A lone phenylalanine stands out in this site, the only aromatic residue along a helical surface of mostly aliphatic side chains dotted with charges. It belongs to the target, a methyl-accepting chemotaxis protein signaling domain protein from Listeria.

Target sequence: MNTLFAETLAYEKDELLGKTHADLCFTDFTDSPAYETFWKTLLSGEFIQDKLKRKSKNGEVLWLQATYIPIKENGVVTAIGKIAFDITDRILRTQSYSSEFSEIAQVLLKQADAGKEIGTKVQTELQLMQNHHQETQTQVNILKEDTQEIQEIVAIINKIASQTNLLALNAAIEAARAGENGRGFAVVADEVRKLSNQVEAAIRQVEESTKNITVNVSKMSAGIKEIEKSIHTSKEEISTSIDNSTKLEGSSKHLTEEALSFEKTV

Starting binder, a 79-residue minibinder: DLKEDVLEFAERFQEQFGDDAVVVDASLEEEDDDIIFVAPLLVTFKKKKYLVTLTIKFDKDTGKAKELTISVKRLKKKN

Modelled complex:
């Protein structure tokens, strides 16, 4: 329970001289058109209910919530009744809360701006990543084509080596049937056959290595597709983060507006 | 003697390649200690054209084959 002093003041008509009321008011109110309107309203018979700034015995600032009631005799206002509550502590706490809310809003605005700045930098980095990713896709496609060409060359070499081997075998048989007359030719045929066998063995190793490369290129292609999905997902996530920072900025501006409005209504 | 035996082998070699590979101009070359058989082949494989060069080196004195080389070059269309 606040220390409410309901003070009932009855002013006689001659006590309504502004001297006493003006002694309790700050000069900026008593010199304003509002003071004139204040008395016109009361003298017309209408009550006034308002938050009023006053000075204490010591000159300290007091805030009062007051109701002024005109008292009539024979249709003429002859006195003003007053009931007032000291609301200074409420006013000061409200001003402190409004200030604190404004400070919080400014911190949130800075955080929203920082979030948008970071988000924009991440968007730029993701675009650079996508450009690099496209270059990598091109290189893997080139590697795939080169590997296919090697496979074709390996098949050609294997065919030629096999045909050379067969020709050398046939030549060696014909040389053996010719006896003495084919002896030199037989040596040539046998030597060609030995070399053809060595080429076939070597090309089988190349074929196996090329098959392994083909498998690895397929794995790289699959990994490239997964990276593309990850880049697209990251782009969506950062767009959402930027939107959230924009909403935070809007909410922070509304908090500032509400804090100022709250202070005015006190 | 050795040169004649290599030449006889070269002739049979040139006759044995069929429609898929055409021997262009087989030749014998002599270098210091070697007789070198060179057979360039035009090969069509999966609608692509290749120059396949088969090279066999023989020792002049012994007649032993030292080396068999198969090089493959794809023939590209000119722009």
């Amino acid at each position: 329970m606040n220390t409410l002093f309901a003070e009932t003041l009855a002013y006689e008509k001659d006590e309504l001289l502004g001297k006493t009321h003006a002694d309790l008011c700050f000069t900026d109110f008593t010199d304003s058109p509002a003071y004139e309107t204040f008395w016109k309203t009361l003298l017309s018979g209408e009550f006034i209910q308002d938050k009023l700034k006053r000075k204490s015995k010591n000159g300290e600032v007091l805030w009062l919530q007051a109701t002024y009631i005109p008292i009539k005799e024979n249709g003429v206002v002859t006195a003003i009744g007053k009931i007032a509550f000291d609301i200074t502590d409420r006013i000061l706490r409200t001003q402190s809360y409004s200030s604190e809310f404004s400070e919080i809003a400014q911190v949130l605005l800075k955080q929203a701006d920082a979030g948008k700045e970071i988000g924009t930098k991440v968007q730029t980095e993701l675009q650079l990543m996508q450009n690099h990713h496209q270059e990598t896709q091109t290189q893997v496609n080139i590697l795939k084509e080169d590997t296919q060409e090697i496979q074709e060359i390996v098949a050609i070499i294997n065919k030629i080596a096999s045909q050379t081997n067969l020709l050398a075998l046939n030549a060696a048989i014909e040389a053996a049937r010719a006896g003495e007359n084919g002896r030199g030719f037989a040596v040539v045929a046998d030597e060609v056959r030995k070399l053809s066998n060595q080429v076939e063995a070597a090309i089988r190793q190349v074929e196996e290595s090329t098959k392994n490369i083909t498998v690895n290129v397929s794995k790289m292609s699959a990994g490239i597709k997964e990276i593309e999905k990850s880049i697209h997902t990251s782009k969506e996530e950062i767009s959402t983060s930027i939107d959230n920072s924009t909403k935070l900025e809007g909410s922070s501006k509304h908090l500032t507006e509400e804090a100022l409005s709250f202070e005015k209504t006190v | 003697d050795l040169k004649e035996d290599v030449l006889e082998f070269a002739e049979r070699f040139q006759e044995q390649f069929g429609d898929d590979a055409v021997v262009v101009d087989a030749s014998l070359e002599e270098e210091d200690d070697d007789i070198i058989f060179v057979a360039p082949l035009l090969v069509t494989f999966k609608k692509k054209k290749y120059l396949v060069t088969l090279t066999i080196k023989f020792d002049k004195d012994t007649g032993k084959a030292k080396e068999l080389t198969i090089s493959v070059k794809r023939l590209k269309k000119k722009n």

The binder meets the target's helices with its own first helix, several strands and their loops. Each candidate carries one or two mutations and is compared with the template, the best design so far. All structures and outcomes here come from computation, and none from an assay.

Would you expect Q16E to loosen the binder's hold on the target?

Prediction: No, the hold is about the same. In the binder's first helix, Q16 rests against the target's L167, and glutamate does likewise. The two side chains are nearly the same shape, and the added charge seems to matter little. The starting design remains the template.

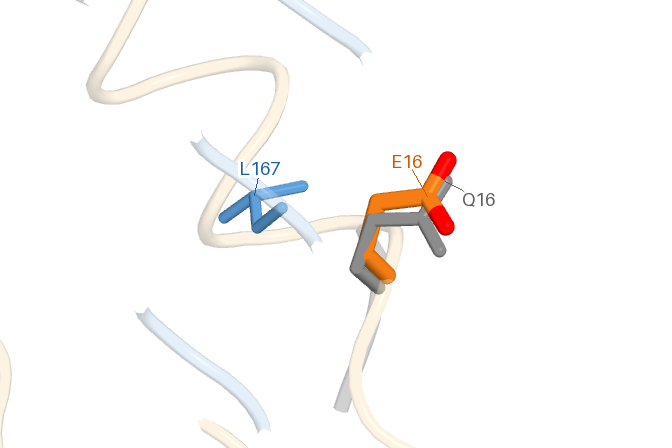
Q16E beside the target's L167, with the old side chain gray, the new one orange and target residues blue. In every panel, a dashed line is a polar contact in that particular model; a bond that most other predictions lack is treated as absent in the text.

Does the Q16R/F58H candidate bind more tightly than the template?

Prediction: No, binding is weaker, and the pair is dropped. Binder Q16 lay against the target's L167, while F58, on the third strand, covered its V188 and V192. The candidate cannot be placed reliably, so its contacts are unknown. A polar histidine may suit those valines poorly, but the long arginine could also be responsible.

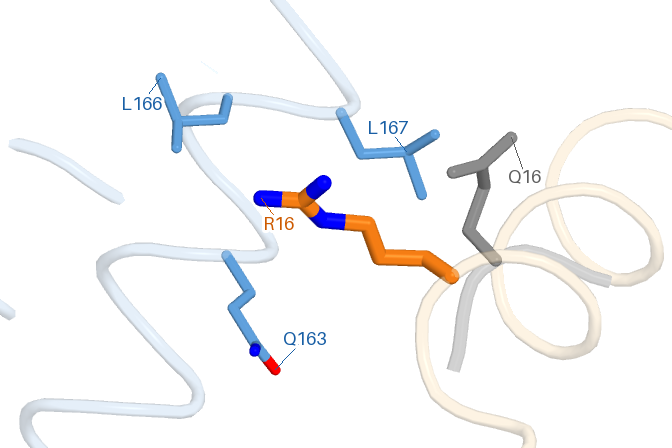
Q16R with the target's Q163, L166 and L167.

Does F45K/K64H give the binder better affinity?

Prediction: No, about equal affinity, so the template stays. On the second strand, binder F45 spanned the target's E152, A155 and I156, whereas lysine reaches only I156. In a binder loop, H64 hardly meets the target's E191, where K64 used to lean. New salt bridges may compensate, joining binder K46 to target E152 and binder R74 to target E149. Binder L68 also reaches the target's S196.

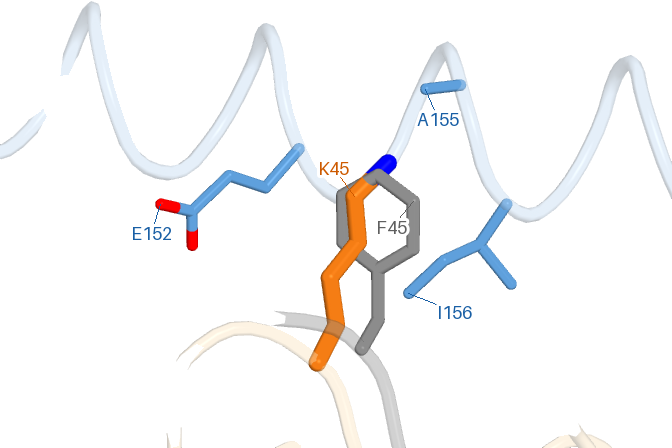
F45K with the target's E152, A155 and I156.

Does D5E tend to improve or spoil binding?

Prediction: It tends to spoil it, and is set aside. Binder D5, early in the first helix, nestles against the target's G184 and F185. With glutamate, no dependable binding arrangement emerges. Since the charge is unchanged, the extra length may be the difficulty in this close approach.

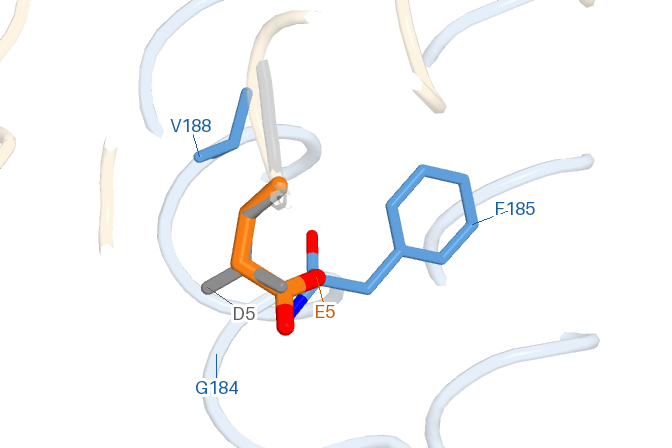
D5E with the target's G184, F185 and V188.

Would F9I/F58L weaken the binder's grip?

Prediction: Yes, greatly, and neither mutation is kept. From the first helix, binder F9 touches the target's A168, A171, F185, V188 and V192, and binder F58 shares those two valines. The candidate has no trustworthy placement. Both replacements are hydrophobic, which suggests that this patch needs the size or flatness of a ring at one or both positions.

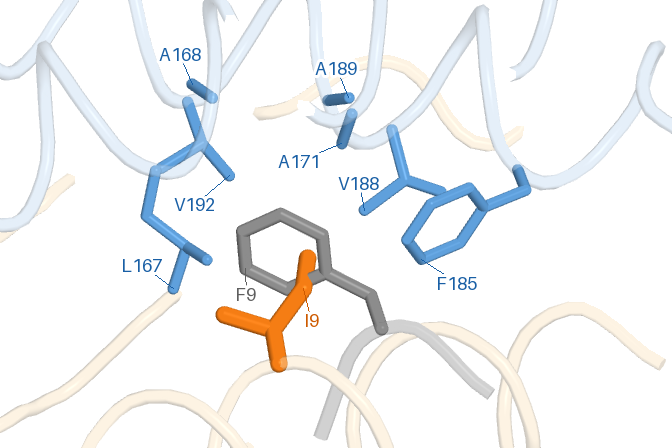
F9I with the target's L167, A168, A171, F185, V188, A189 and V192.

Is the E67D candidate a tighter binder than the template?

Prediction: No, binding is essentially unchanged, and the template stands. Binder E67, on the fourth strand, only grazes the target's L195, as does aspartate. Shortening so peripheral a side chain probably has little to disturb.

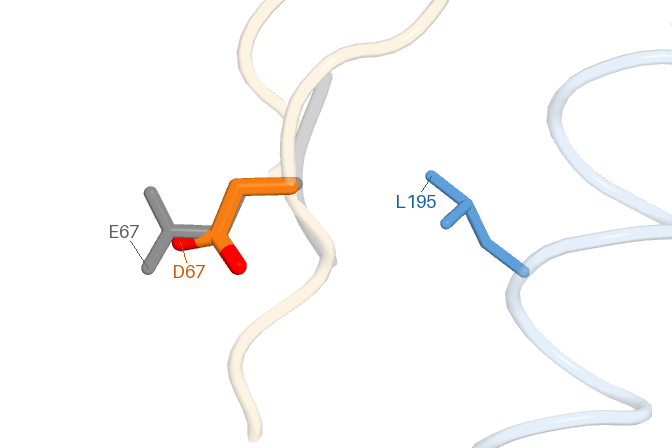
E67D near the target's L195.

Does D5S raise the binder's affinity?

Prediction: No, affinity is about equal, so D5 stays. Serine gives up the aspartate's snug contact with the target's G184 and F185 but hydrogen bonds to the F185 backbone. Set beside D5E, this suggests that a short polar side chain fits here, with or without a charge.

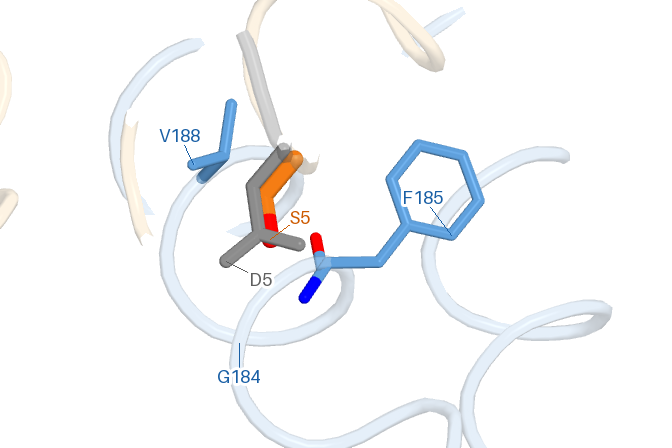
D5S with the target's G184, F185 and V188.

Is E8L likely to help or harm binding?

Prediction: It helps, and this candidate becomes the template. Position 8, in the binder's first helix, lies against the target's F185 both before and after, while binder R12 loses its contact with that ring. Leucine presumably offers the aromatic surface a better partner than glutamate, whose charged tip prefers water.

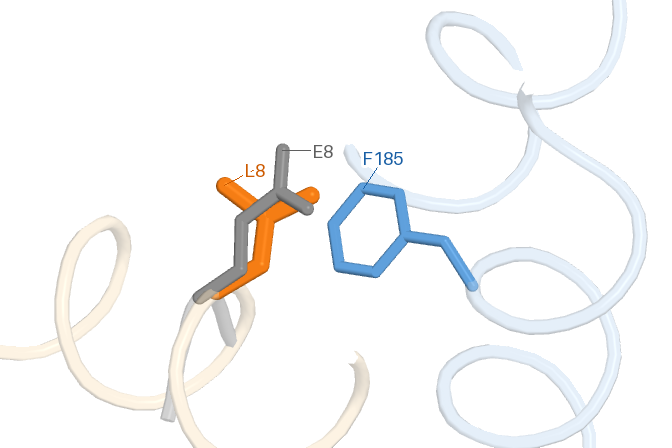
E8L beside the target's F185.

Should F45W/L54R loosen the hold?

Prediction: Yes, by a large margin, so the E8L template stays. Binder F45 covered the target's E152, A155 and I156, and L54, on the third strand, just brushed its T164. The new interface is too uncertain to describe. Tryptophan may be too bulky, or arginine too long and charged for the middle of the interface, and this pair cannot separate the two.

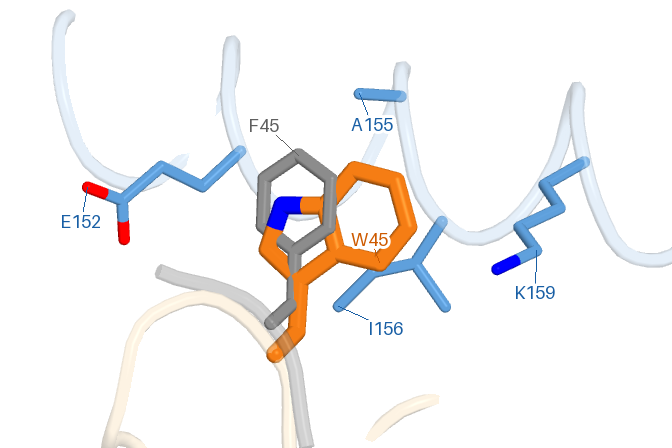
F45W with the target's E152, A155, I156 and K159.

Does the K48L candidate bind more tightly?

Prediction: No, binding is weaker, and the lysine is retained. On the binder's third strand, K48 lies along the target's E152 and forms a salt bridge with it. Leucine scarcely reaches E152 and cannot pair with its charge, which probably explains the loss.

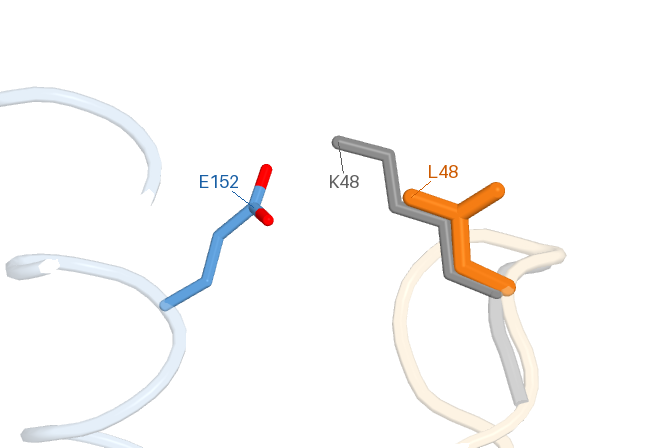
K48L near the target's E152.

Does V43T/K78S bring better affinity than the template has?

Prediction: Yes, better affinity, and both mutations enter the template. Binder V43, on the second strand, only skimmed the target's I160. Threonine is similar in shape but has a hydroxyl, which hydrogen bonds to the target's K159. Position 78, in the binder's tail, makes no lasting contact as either residue. Elsewhere, binder F17 gains the target's T164 and binder I70 loses its I160. The hydrogen bond is a plausible cause, although T43 is not tested alone.

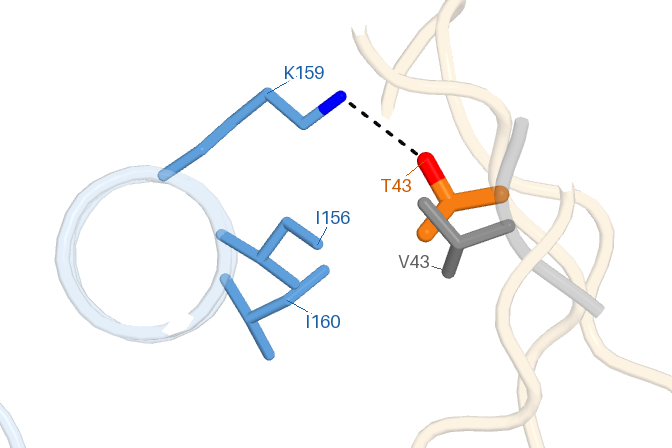
V43T with the target's I156, K159 and I160.

Which way does F45Y/L68M move binding?

Prediction: It improves it, and the template takes on both mutations. Binder Y45 keeps the phenylalanine's contacts with the target's E152, A155 and I156. On the fourth strand, L68 touched the target's L195 and V199, and methionine adds S196. Binder L54 now settles against the target's T164 as binder F17 leaves it. The flexible methionine may fit this stretch of helix better, while tyrosine's hydroxyl may suit a partly polar edge, but the credit cannot be divided.

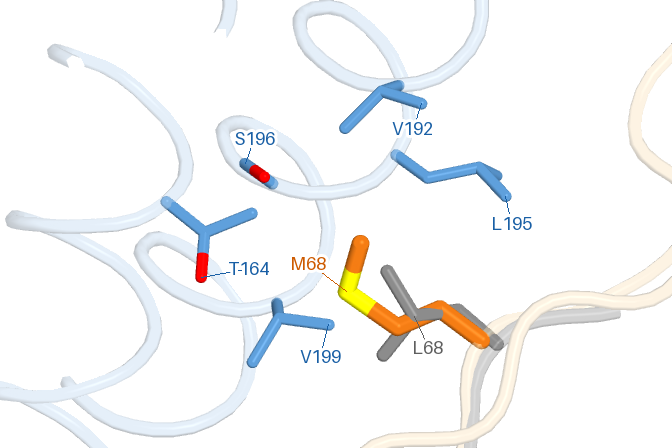
L68M with the target's T164, V192, L195, S196 and V199.

Would you expect R12E/K46Y to slacken the grip?

Prediction: Yes, severely, and the template is unchanged. In the template, R12 of the binder's first helix forms a salt bridge with the target's E174, and loop residue K46 touches its E152. E12 merely brushes the target's L167, and Y46 finds no stable partner. The binder also loses the contacts of F9 with L167, T43 with K159 and L54 with T164, though its V6 reaches V188 and its D20 forms a salt bridge with K159. Removing positive charges beside target glutamates is a likely cause, especially with an acid put in place of one.

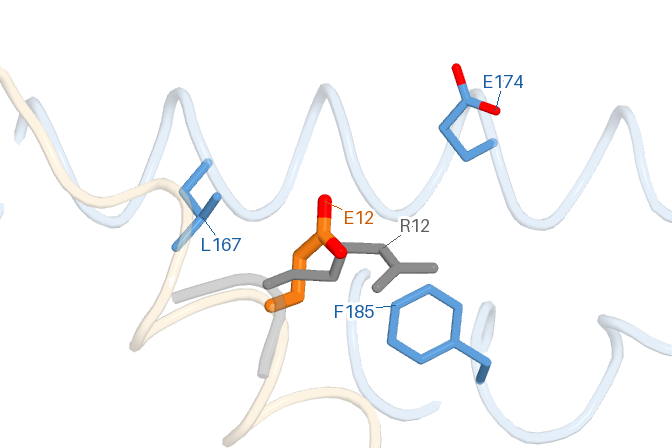
R12E with the target's L167, E174 and F185.

Does the L54E/A65G candidate hold the target more tightly?

Prediction: No, binding is essentially unchanged, and the pair is not adopted. Binder E54 keeps the leucine's contact with the target's T164 and adds a hydrogen bond to it. In a binder loop, G65 preserves the backbone hydrogen bond to the target's E191 but loses alanine's packing against E191 and L195. Binder V6 and I70 gain the target's V188 and I160, respectively, while binder F9 and K64 lose its A171 and E191. Gains and losses may simply cancel.

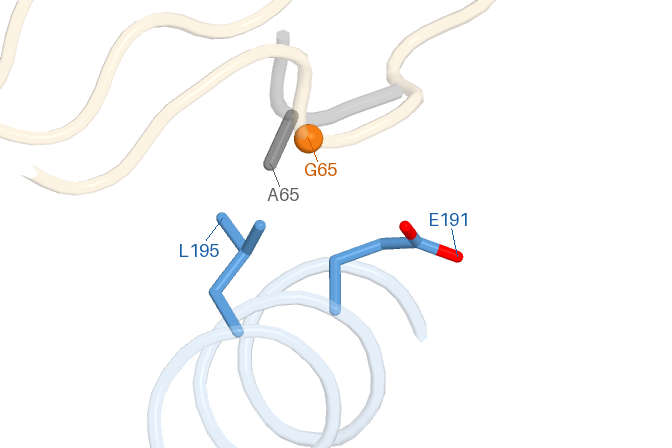
A65G with the target's E191 and L195.

Does D5P/Y50F give better affinity?

Prediction: No, far poorer affinity, so both are discarded. Binder D5 touched the target's G184 and F185 and, in this template, hydrogen bonded to the F185 backbone. Proline retains only G184. On the third strand, F50 still meets the target's I156 but lacks tyrosine's hydrogen bond to E152. Binder F17, L54 and M68 lose L167, T164 and S196, respectively, while V6 gains V188. Proline may distort the binder's helix as well as removing a polar contact, though either mutation could contribute.

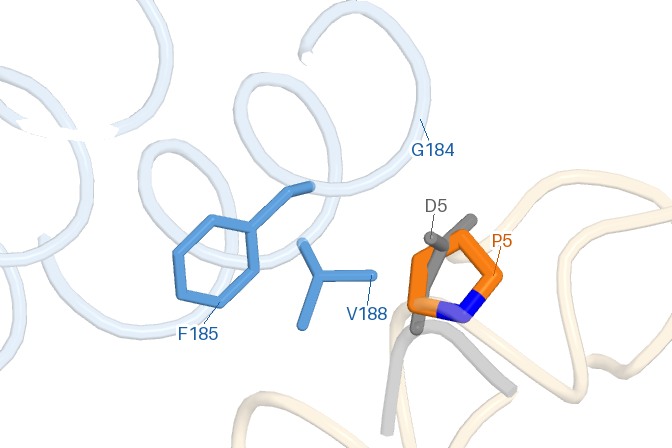
D5P with the target's G184, F185 and V188.

Does T44S/L51F tend to strengthen or weaken binding?

Prediction: It seems to do neither, and the template stays. On the binder's second strand, position 44 only grazes the target's K159 as threonine or serine. Position 51, on the third strand, has no consistent contact either way. Binder F9 picks up the target's A168 and binder I70 its I160, without evident benefit.

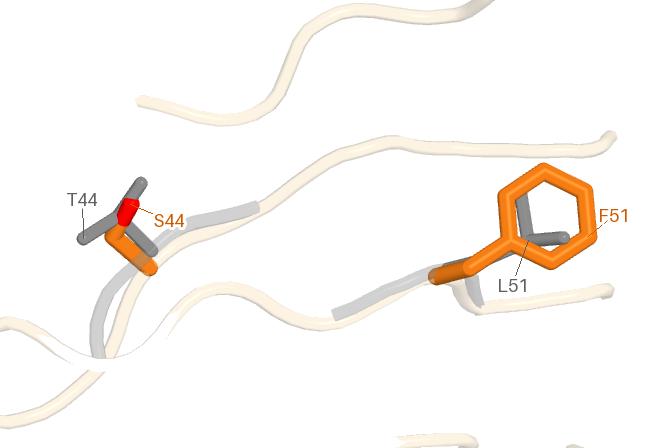
T44S/L51F, with no target residue close enough to be drawn.

Would Y50F/A65G loosen the binder's hold?

Prediction: No, the hold is about the same, and the template is kept. Binder F50 again touches the target's I156 without bonding to E152, and G65 again keeps only its backbone bond to E191. Binder K64 loses E191, while I70 gains I160. The tyrosine's hydroxyl therefore looks dispensable, pointing to proline as the likelier problem in D5P/Y50F.

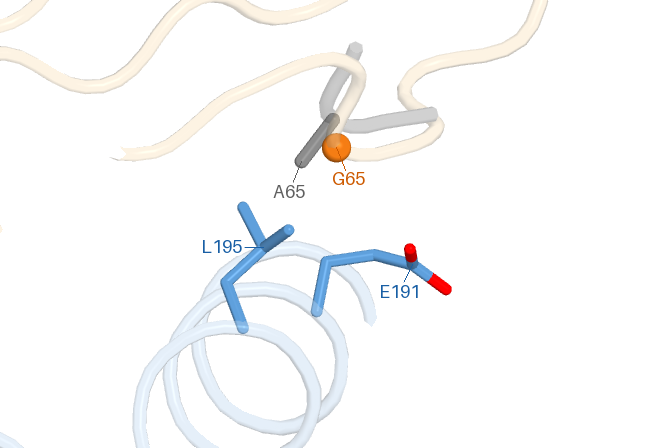
A65G beside the target's E191 and L195.

The best design overall carries E8L/V43T/F45Y/L68M/K78S. It is predicted to bind far better than the starting design, with a confidently modelled interface.

Final sequence: DLKEDVLLFAERFQEQFGDDAVVVDASLEEEDDDIIFVAPLLTTYKKKKYLVTLTIKFDKDTGKAKEMTISVKRLKKSN

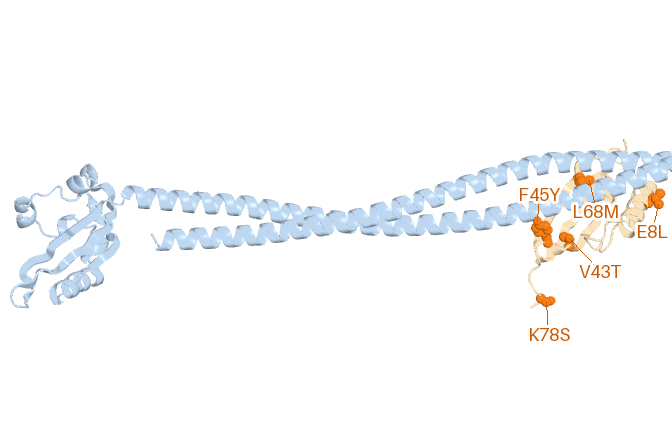
The whole final complex, with the target pale blue, the binder pale orange and side chains that differ from the start as orange spheres.

What, then, does this target want from a binder?

The predictions favor hydrophobic cover for its F185, V188 and V192, supplied by leucine at binder position 8 and phenylalanines at 9 and 58. Binder F13 and F17 extend that cover over the target's L167, and I70 and V72 over its I157, though these go unmutated. Tyrosine at 45 against I156 and methionine at 68 against L195, S196 and V199 are favored as a pair.

Around this core, they favor polar partners: binder K48 for the target's E152, probably R12 for E174, and probably T43 for K159. Position 5 does best with a short polar side chain, either aspartate or serine. Position 54 accepts leucine or glutamate against T164, and modest changes at 16, 44, 50, 51, 65 and 67 appear tolerated.

The predictions argue against lengthening D5 to glutamate or trading K48 for leucine. On the less certain evidence of paired mutations, they also discourage proline at 5, replacing the phenylalanines at 9 and 58, reversing the charge at 12, and combining tryptophan at 45 with arginine at 54.